# Swapping side chains on a minibinder for a pyridoxamine 5'-phosphate oxidase family protein

Target sequence: MIDLTNFKAFDFNEGLPYVSITNNGLTFNKSVIMKMSYPAYVRLLINESDKQMAIQVCDEKDERSVQFFREKANGVLSVRLNSKDLISTIERICEWDLKKASYRVNGILVPEASLMLFNFSDAVTMA

Starting binder sequence: GPITFDEMLVRIYDEAAERYDAMGLGEGEDSQDIVYELADEIYEENPELMARLKAEAEAAEAQ

The two are predicted to dock like this:
Amino acid sequence: MIDLTNFKAFDFNEGLPYVSITNNGLTFNKSVIMKMSYPAYVRLLINESDKQMAIQVCDEKDERSVQFFREKANGVLSVRLNSKDLISTIERICEWDLKKASYRVNGILVPEASLMLFNFSDAVTMA
Amino acid sequence: GPITFDEMLVRIYDEAAERYDAMGLGEGEDSQDIVYELADEIYEENPELMARLKAEAEAAEAQ
């Protein structure tokens, strides 16, 4: 009899975490929210030389905190951030023209830092 | 062709952001809240979007 104690069922409904980057803003899918345990506040970090963005759980009182997860009446699990400065920064770093194409970047959870990392070099074009 | 639920949300939020820009208010503390309110109006304008949001919320709750 095979011992199944250390096996865990794969959850096909949670999906991979990613951010969608369009000319109008950033949209984080439900998997980002779920894998980070529904963080109410994050700080957004940019590494220009390595072409990376990260969100890191923080306290509301943190100087650079941004409200992230909030419960919505319709039950939607998604976070939208609108910032023209952030979009312009990403365009410059990645040499993208977001008026012509949009991108999706998978997230990598770094649990020891309470952080989700997005490598822009791994971006794929959205349809 | 059909788009994913996440792609649908991105389109709703992009439209909401465009509606917000058309209001001429600029970016401020309340801009994100207003964008979410505009997104709610967009899905309420379309019964198919509203039905899809309800189905996704019920599926998530069942997990």

The target is a pyridoxamine 5'-phosphate oxidase family protein from Bacillota, or possibly one domain of it. The 63-residue binder lays two helices across a set of target strands and their neighbouring loops. Its first helix meets the target's Tyr18, Thr22, Thr27 and Val76 and forms salt bridges with Arg80 and Lys84. Its second helix meets the target's Arg70, Lys72, Arg80 and Asn82. Much of this surface is polar or positively charged.

All structures here, and all judgments of whether binding rises, falls or holds, are computed rather than measured. Each variant is built on the best design so far, called the reference, and its swaps are carried forward only if it becomes the new reference.

## Glutamate in place of Asp14

Asp14, in the binder's first helix, hydrogen-bonds to target Thr22, rests against Asn24 and pairs with Arg80. Relative to the starting design, the swap is predicted to leave the association essentially unaltered. Glutamate keeps those contacts and adds hydrogen bonding to Asn24, so either acid seems to serve.

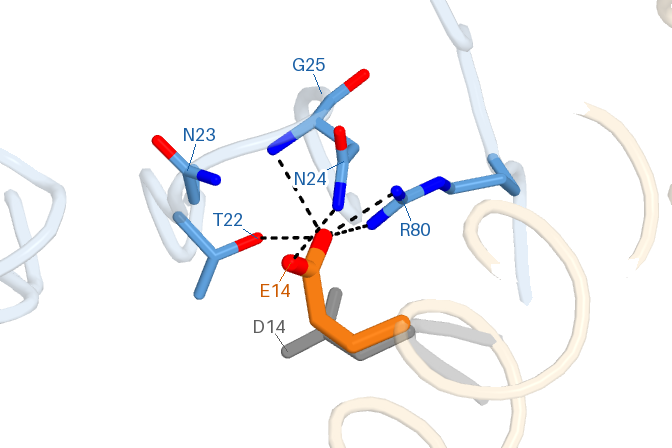
Glutamate (orange) in place of Asp14 (gray), with target residues including Thr22, Asn24 and Arg80 in blue. The close-ups each come from a single predicted structure, whose polar contacts are dashed; the text follows the consensus of the predictions, so the two can differ.

## Tyrosine in place of Asp6, histidine in place of Leu9

In the first helix, Asp6 hydrogen-bonds to target Tyr18 and Leu9 sits against target Val76. This variant shows far poorer predicted binding. It cannot be placed reliably on the target, so its contacts are unknown. Crowding at position 6 or added polarity at position 9 could be responsible.

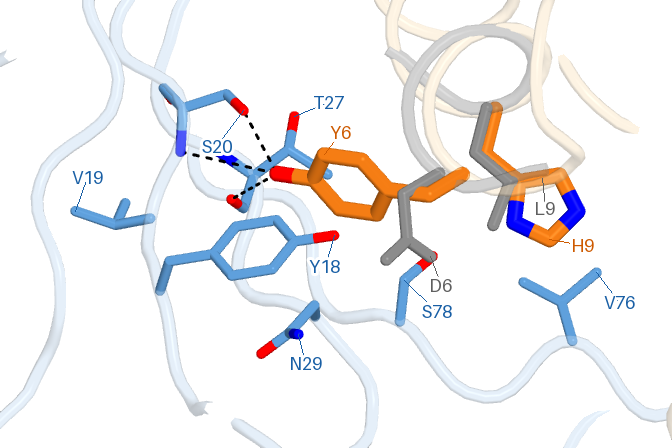
Tyrosine and histidine in place of Asp6 and Leu9, with target Tyr18, Thr27 and Val76.

## Leucine in place of Ile42

Ile42, in the second helix, has no lasting contact with the target. In this variant, the modelled interaction is strengthened, and it becomes the reference. Leucine also stays off the target, but contacts appear elsewhere: binder Ala17 meets target Asn24, binder Tyr43 meets target Val76, and binder Glu61 forms a salt bridge with target Lys30. Leucine generally suits helices better than isoleucine, which branches close to the backbone, so it may help the binder settle onto the site.

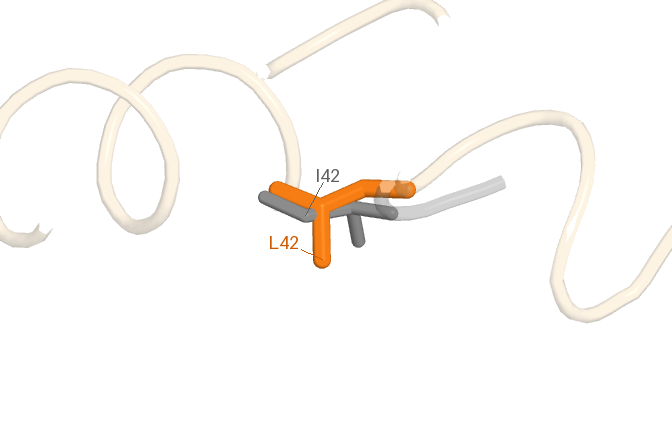
Leucine in place of Ile42, with no target residue near enough to draw.

## Tyrosine in place of Leu9

Leu9 makes a hydrophobic contact with target Val76. Relative to the reference, tyrosine greatly weakens the predicted association. The ring still reaches Val76, but binder Tyr43 loses target Asn74 and Val76, binder Ala17 loses target Asn24, and binder Glu27 approaches the like charge of target Asp85. The bulkier side chain probably shifts the whole binder.

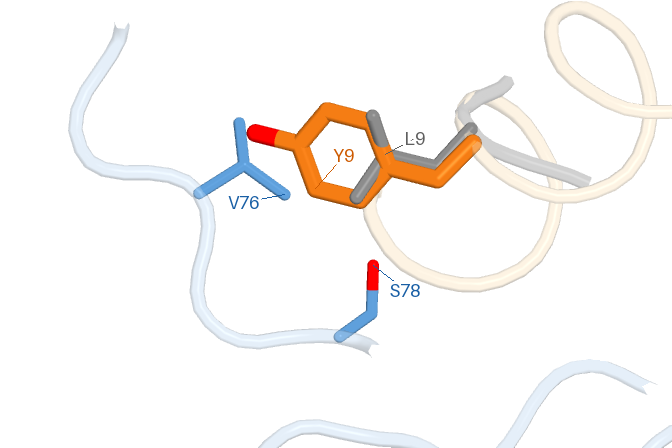
Tyrosine in place of Leu9, with target Val76 and Ser78.

## Leucine in place of Asp21

Asp21, in the first helix, forms a salt bridge with target Lys84. The variant shows about the same computed binding. Leucine gives up the bridge and only grazes target Asn24, while binder Glu18 gains a hydrogen bond to that residue. The charge pair may be worth little, as is common where water competes, or the new bond may compensate.

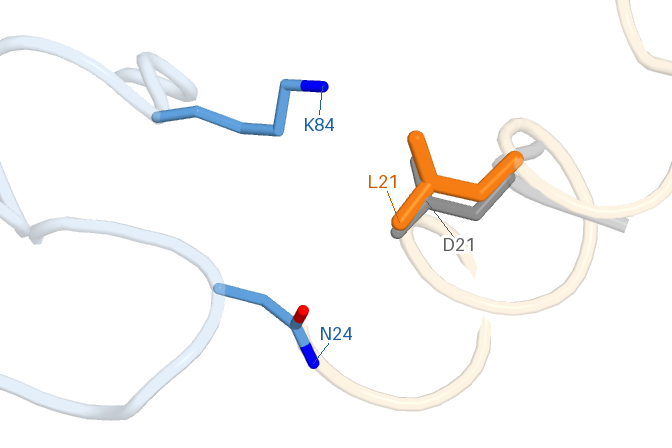
Leucine in place of Asp21, with target Asn24 and Lys84.

## Glutamate in place of Ala60

Ala60, late in the second helix, has no regular partner on the target. In this variant, the predicted interaction is weakened. Glutamate forms a salt bridge with target Lys30, but binder Tyr43 and Ala17 lose their packing against the target. Reaching for the lysine may pull the binder out of position, costing more than the bridge returns.

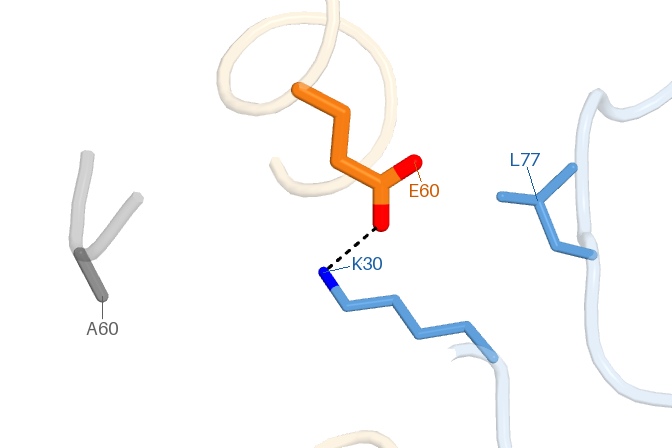
Glutamate in place of Ala60, with target Lys30 and Leu77 and the old binder overlaid on the new pose.

## Threonine in place of Gly28, arginine in place of Pro47

Gly28 lies in the binder's connecting loop and Pro47 in its second helix, and neither consistently touches the target. Together the swaps strengthen the modelled association, and both enter the reference. Neither new residue engages the target, and binder Ala17 slips off target Asn24, so the contacts do not explain the gain. Replacing a flexible glycine or a helix-disrupting proline could steady the fold, though neither swap can be credited alone.

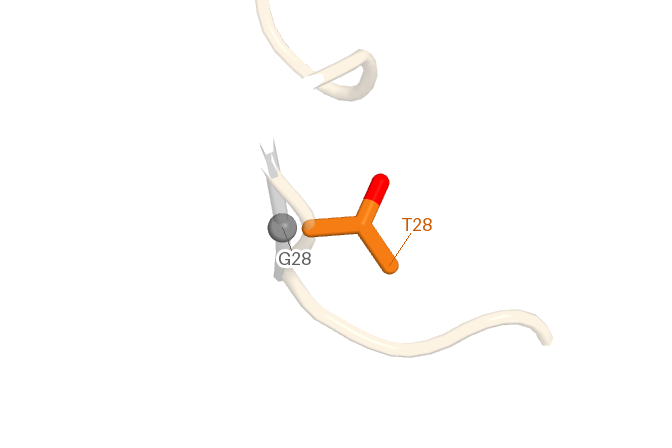
Threonine in place of Gly28, with no target residue in range.

## Arginine in place of Glu18

Glu18, in the first helix, only brushes target Asn24. The variant shows essentially unchanged predicted binding. Arginine hydrogen-bonds to Asn24, a neutral amide that can both donate and accept, which may be why either charge is tolerated.

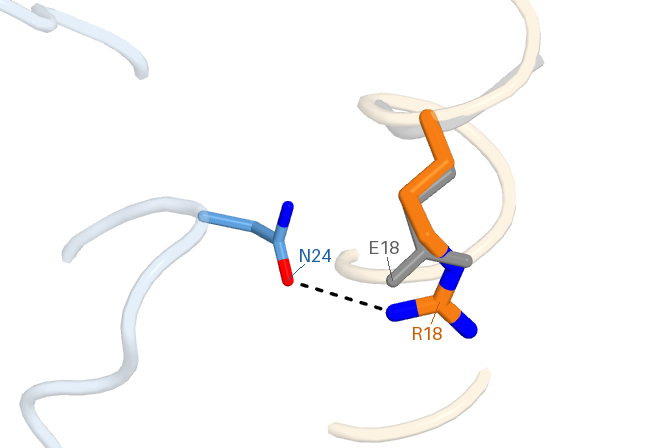
Arginine in place of Glu18, with target Asn24.

## Asparagine in place of Val35

Val35, in the second helix, leans on target Asn82. In this variant, the computed interaction is strengthened, making it the new reference. Asparagine lies against the same residue, while binder Ala17 regains target Asn24 and binder Gln32 loses its hydrogen bond to the Asn82 side chain. A polar group is plausibly a better neighbour for that amide than the methyl groups of valine.

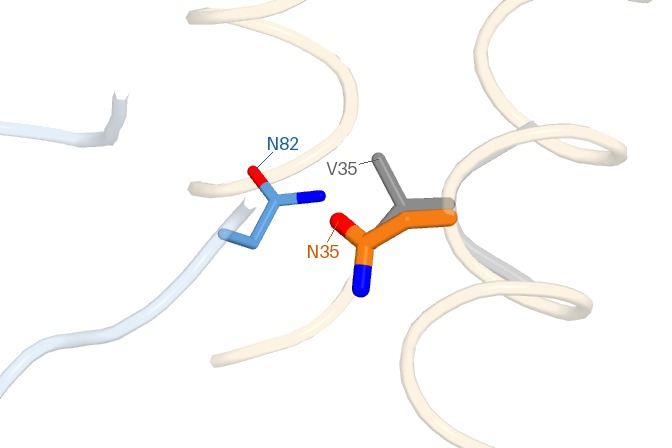
Asparagine in place of Val35, with target Asn82.

## Aspartate in place of Glu27

From the binder's loop, Glu27 hydrogen-bonds to the backbone of target Lys84. Relative to the reference, the swap has no clear effect on the predicted association. The shorter aspartate hardly reaches Lys84, and binder Glu18 gains a hydrogen bond to target Asn24. The loop's bond therefore looks dispensable.

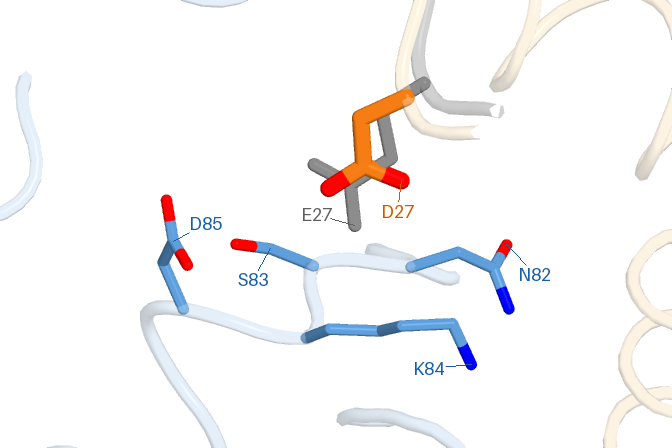
Aspartate in place of Glu27, with target Asn82, Ser83, Lys84 and Asp85.

## Serine in place of Asn35

The binder's Asn35 rests against target Asn82. The serine variant shows comparable modelled binding. Its hydroxyl trades that packing for a hydrogen bond to Asn82, suggesting that polarity matters more here than exact shape.

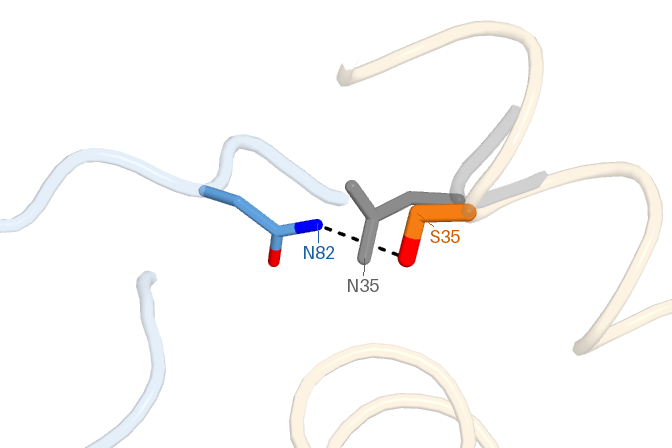
Serine in place of Asn35, with target Asn82.

## Phenylalanine in place of Tyr36, histidine in place of Glu61

Both positions are in the second helix. Tyr36 lies against target Arg70, Lys72 and Arg80 and hydrogen-bonds to the Arg80 backbone, while Glu61 touches target Asn13 and pairs with Lys30. In this variant, the predicted interaction is severely weakened.

Phenylalanine, lacking the hydroxyl, keeps both arginines but loses the backbone bond and Lys72. Histidine keeps Asn13 but loses the salt bridge. Either loss, or their combination, could account for the drop.

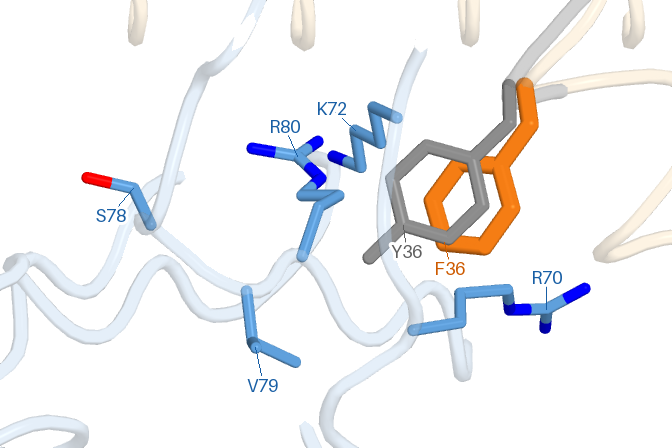
Phenylalanine in place of Tyr36, with target Arg70, Lys72 and Arg80.

## Tyrosine in place of Phe5, glutamine in place of Asn35

Phe5, early in the first helix, skims target Val76, and Asn35 contacts target Asn82. Relative to the reference, the pair leaves the computed association about level. Each new residue keeps its predecessor's contact, and binder Asp40 gains a salt bridge with target Lys72. This fits a tolerance for various polar residues at position 35, although the swaps could offset each other.

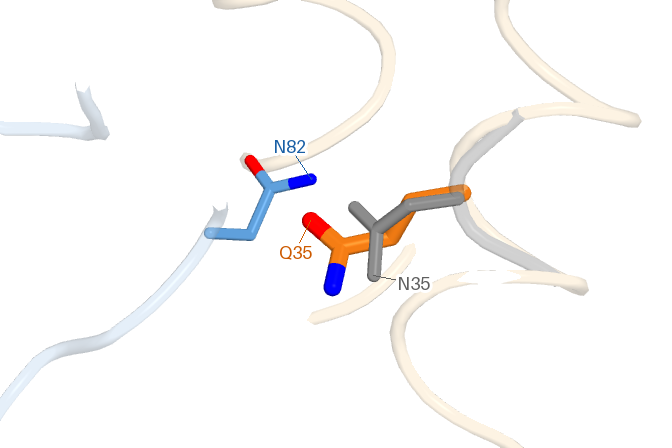
Glutamine in place of Asn35, with target Asn82.

## Aspartate in place of Tyr36 and of Glu48

Tyr36 sits among target Arg70, Lys72 and Arg80, whereas Glu48, further along the same helix, makes no persistent contact. The variant shows roughly unchanged predicted binding. Asp36 exchanges the ring's packing and backbone bond for a salt bridge with Arg70, and Asp48 stays off the target.

In this basic patch, a negative charge can apparently stand in for tyrosine. That casts some suspicion on the loss of Glu61 in the earlier pair, but proves nothing, since phenylalanine offers no compensating charge.

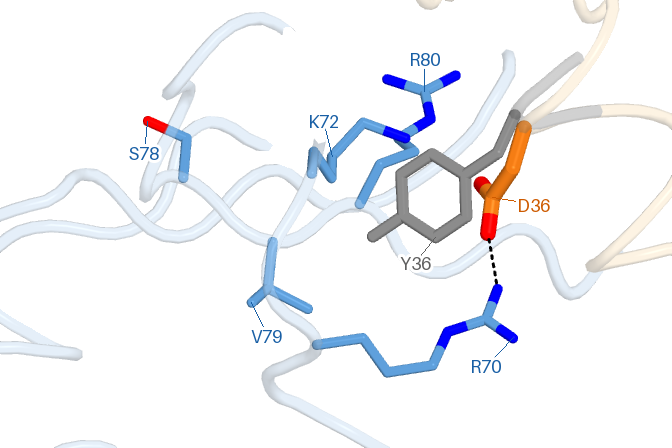
Aspartate in place of Tyr36, with target Arg70, Lys72 and Arg80.

## Serine in place of Asp40

Asp40, in the second helix, makes glancing contact with target Asn74. In this variant, the modelled interaction is preserved. Serine finds no stable partner, and binder Tyr13 switches from packing against target Ser78 to hydrogen-bonding with it. Position 40 seems peripheral.

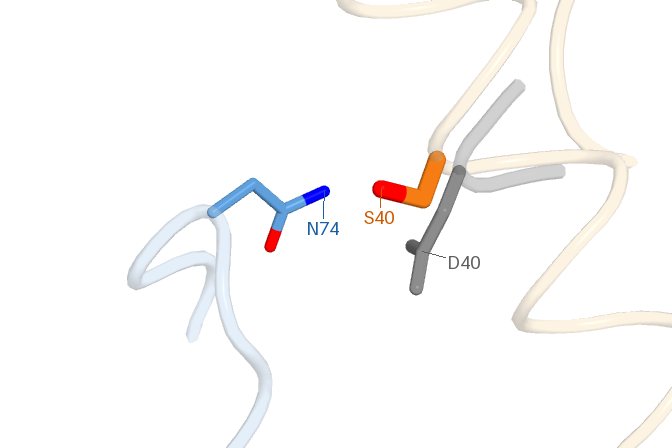
Serine in place of Asp40, with target Asn74.

## Glutamine in place of Glu7

Glu7, in the first helix, has no sustained contact with the target. Relative to the reference, removing its charge leaves the expected association much the same. Glutamine is equally unengaged, which probably explains the tolerance, although binder Tyr13 and Glu61 lose their packing against target Ser78 and Asn13, respectively.

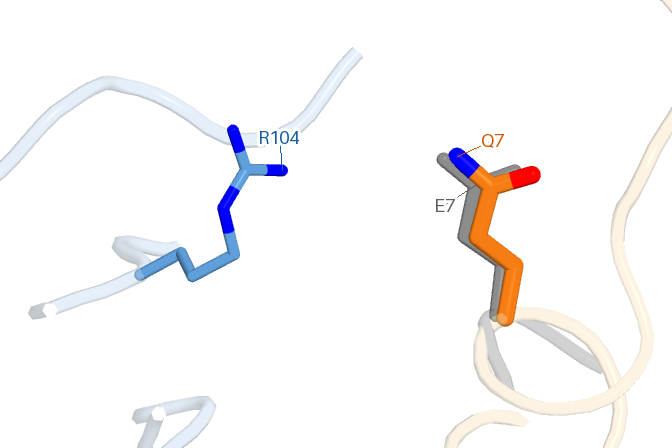
Glutamine in place of Glu7, with target Arg104.

## Threonine in place of Ala62

Ala62, at the end of the second helix, lightly touches target Asn13. The variant shows similar predicted binding. Threonine does not hold that contact, which probably contributes little.

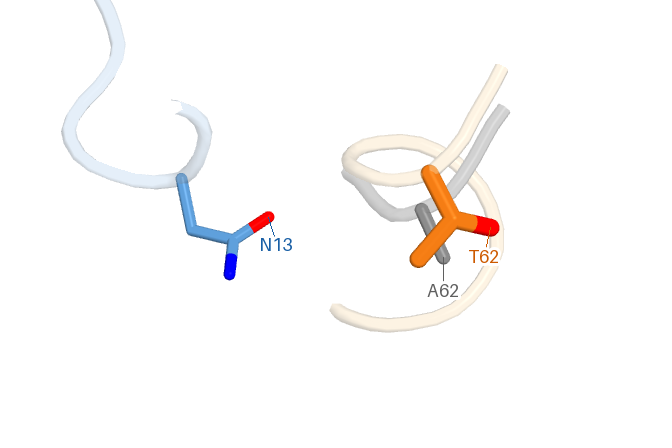
Threonine in place of Ala62, with target Asn13.

## The best design

The best design carries threonine in place of Gly28, asparagine in place of Val35, leucine in place of Ile42 and arginine in place of Pro47. It is predicted to bind far better than the starting design, with a confidently modelled interface.

Final binder sequence: GPITFDEMLVRIYDEAAERYDAMGLGETEDSQDINYELADELYEENRELMARLKAEAEAAEAQ

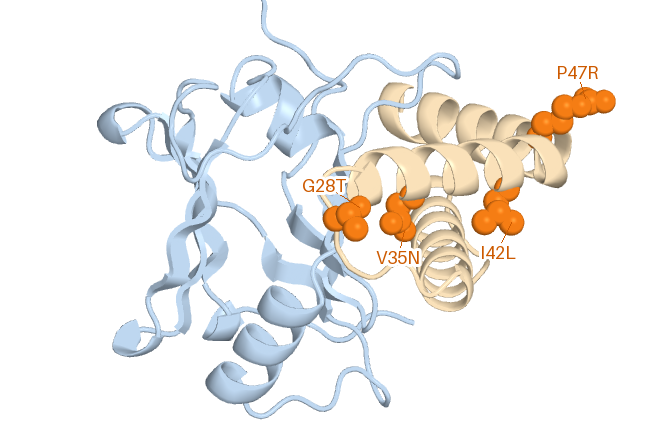
The whole final complex, with the target pale blue, the binder pale orange and the swapped side chains as orange spheres.

## What this target wants from a binder

Along the first helix, the predictions favor leucine at position 9 against target Val76, and accept either acid at 14 beside target Thr22 and Arg80. Binder Asp6 bonds to target Tyr18, and binder Val10 and Tyr13 cover target Thr27, though none of these is varied alone.

Along the second helix, they favor a neutral polar residue at 35 beside target Asn82, and tyrosine, or apparently aspartate, at 36 by target Arg70. The best model also keeps an aromatic residue at 43 against target Asn74 and Val76, glutamine at 32 bonded to the target backbone, and acids at 33 and 61 facing target Arg70 and Lys30. Away from the interface, the predictions favor leucine at 42 and the pairing of threonine at 28 with arginine at 47, perhaps because they support the fold.

The predictions argue against tyrosine at 9, glutamate at 60, tyrosine at 6 combined with histidine at 9, and phenylalanine at 36 combined with histidine at 61. They favor preserving the packing around target Val76 over adding a salt bridge at its expense.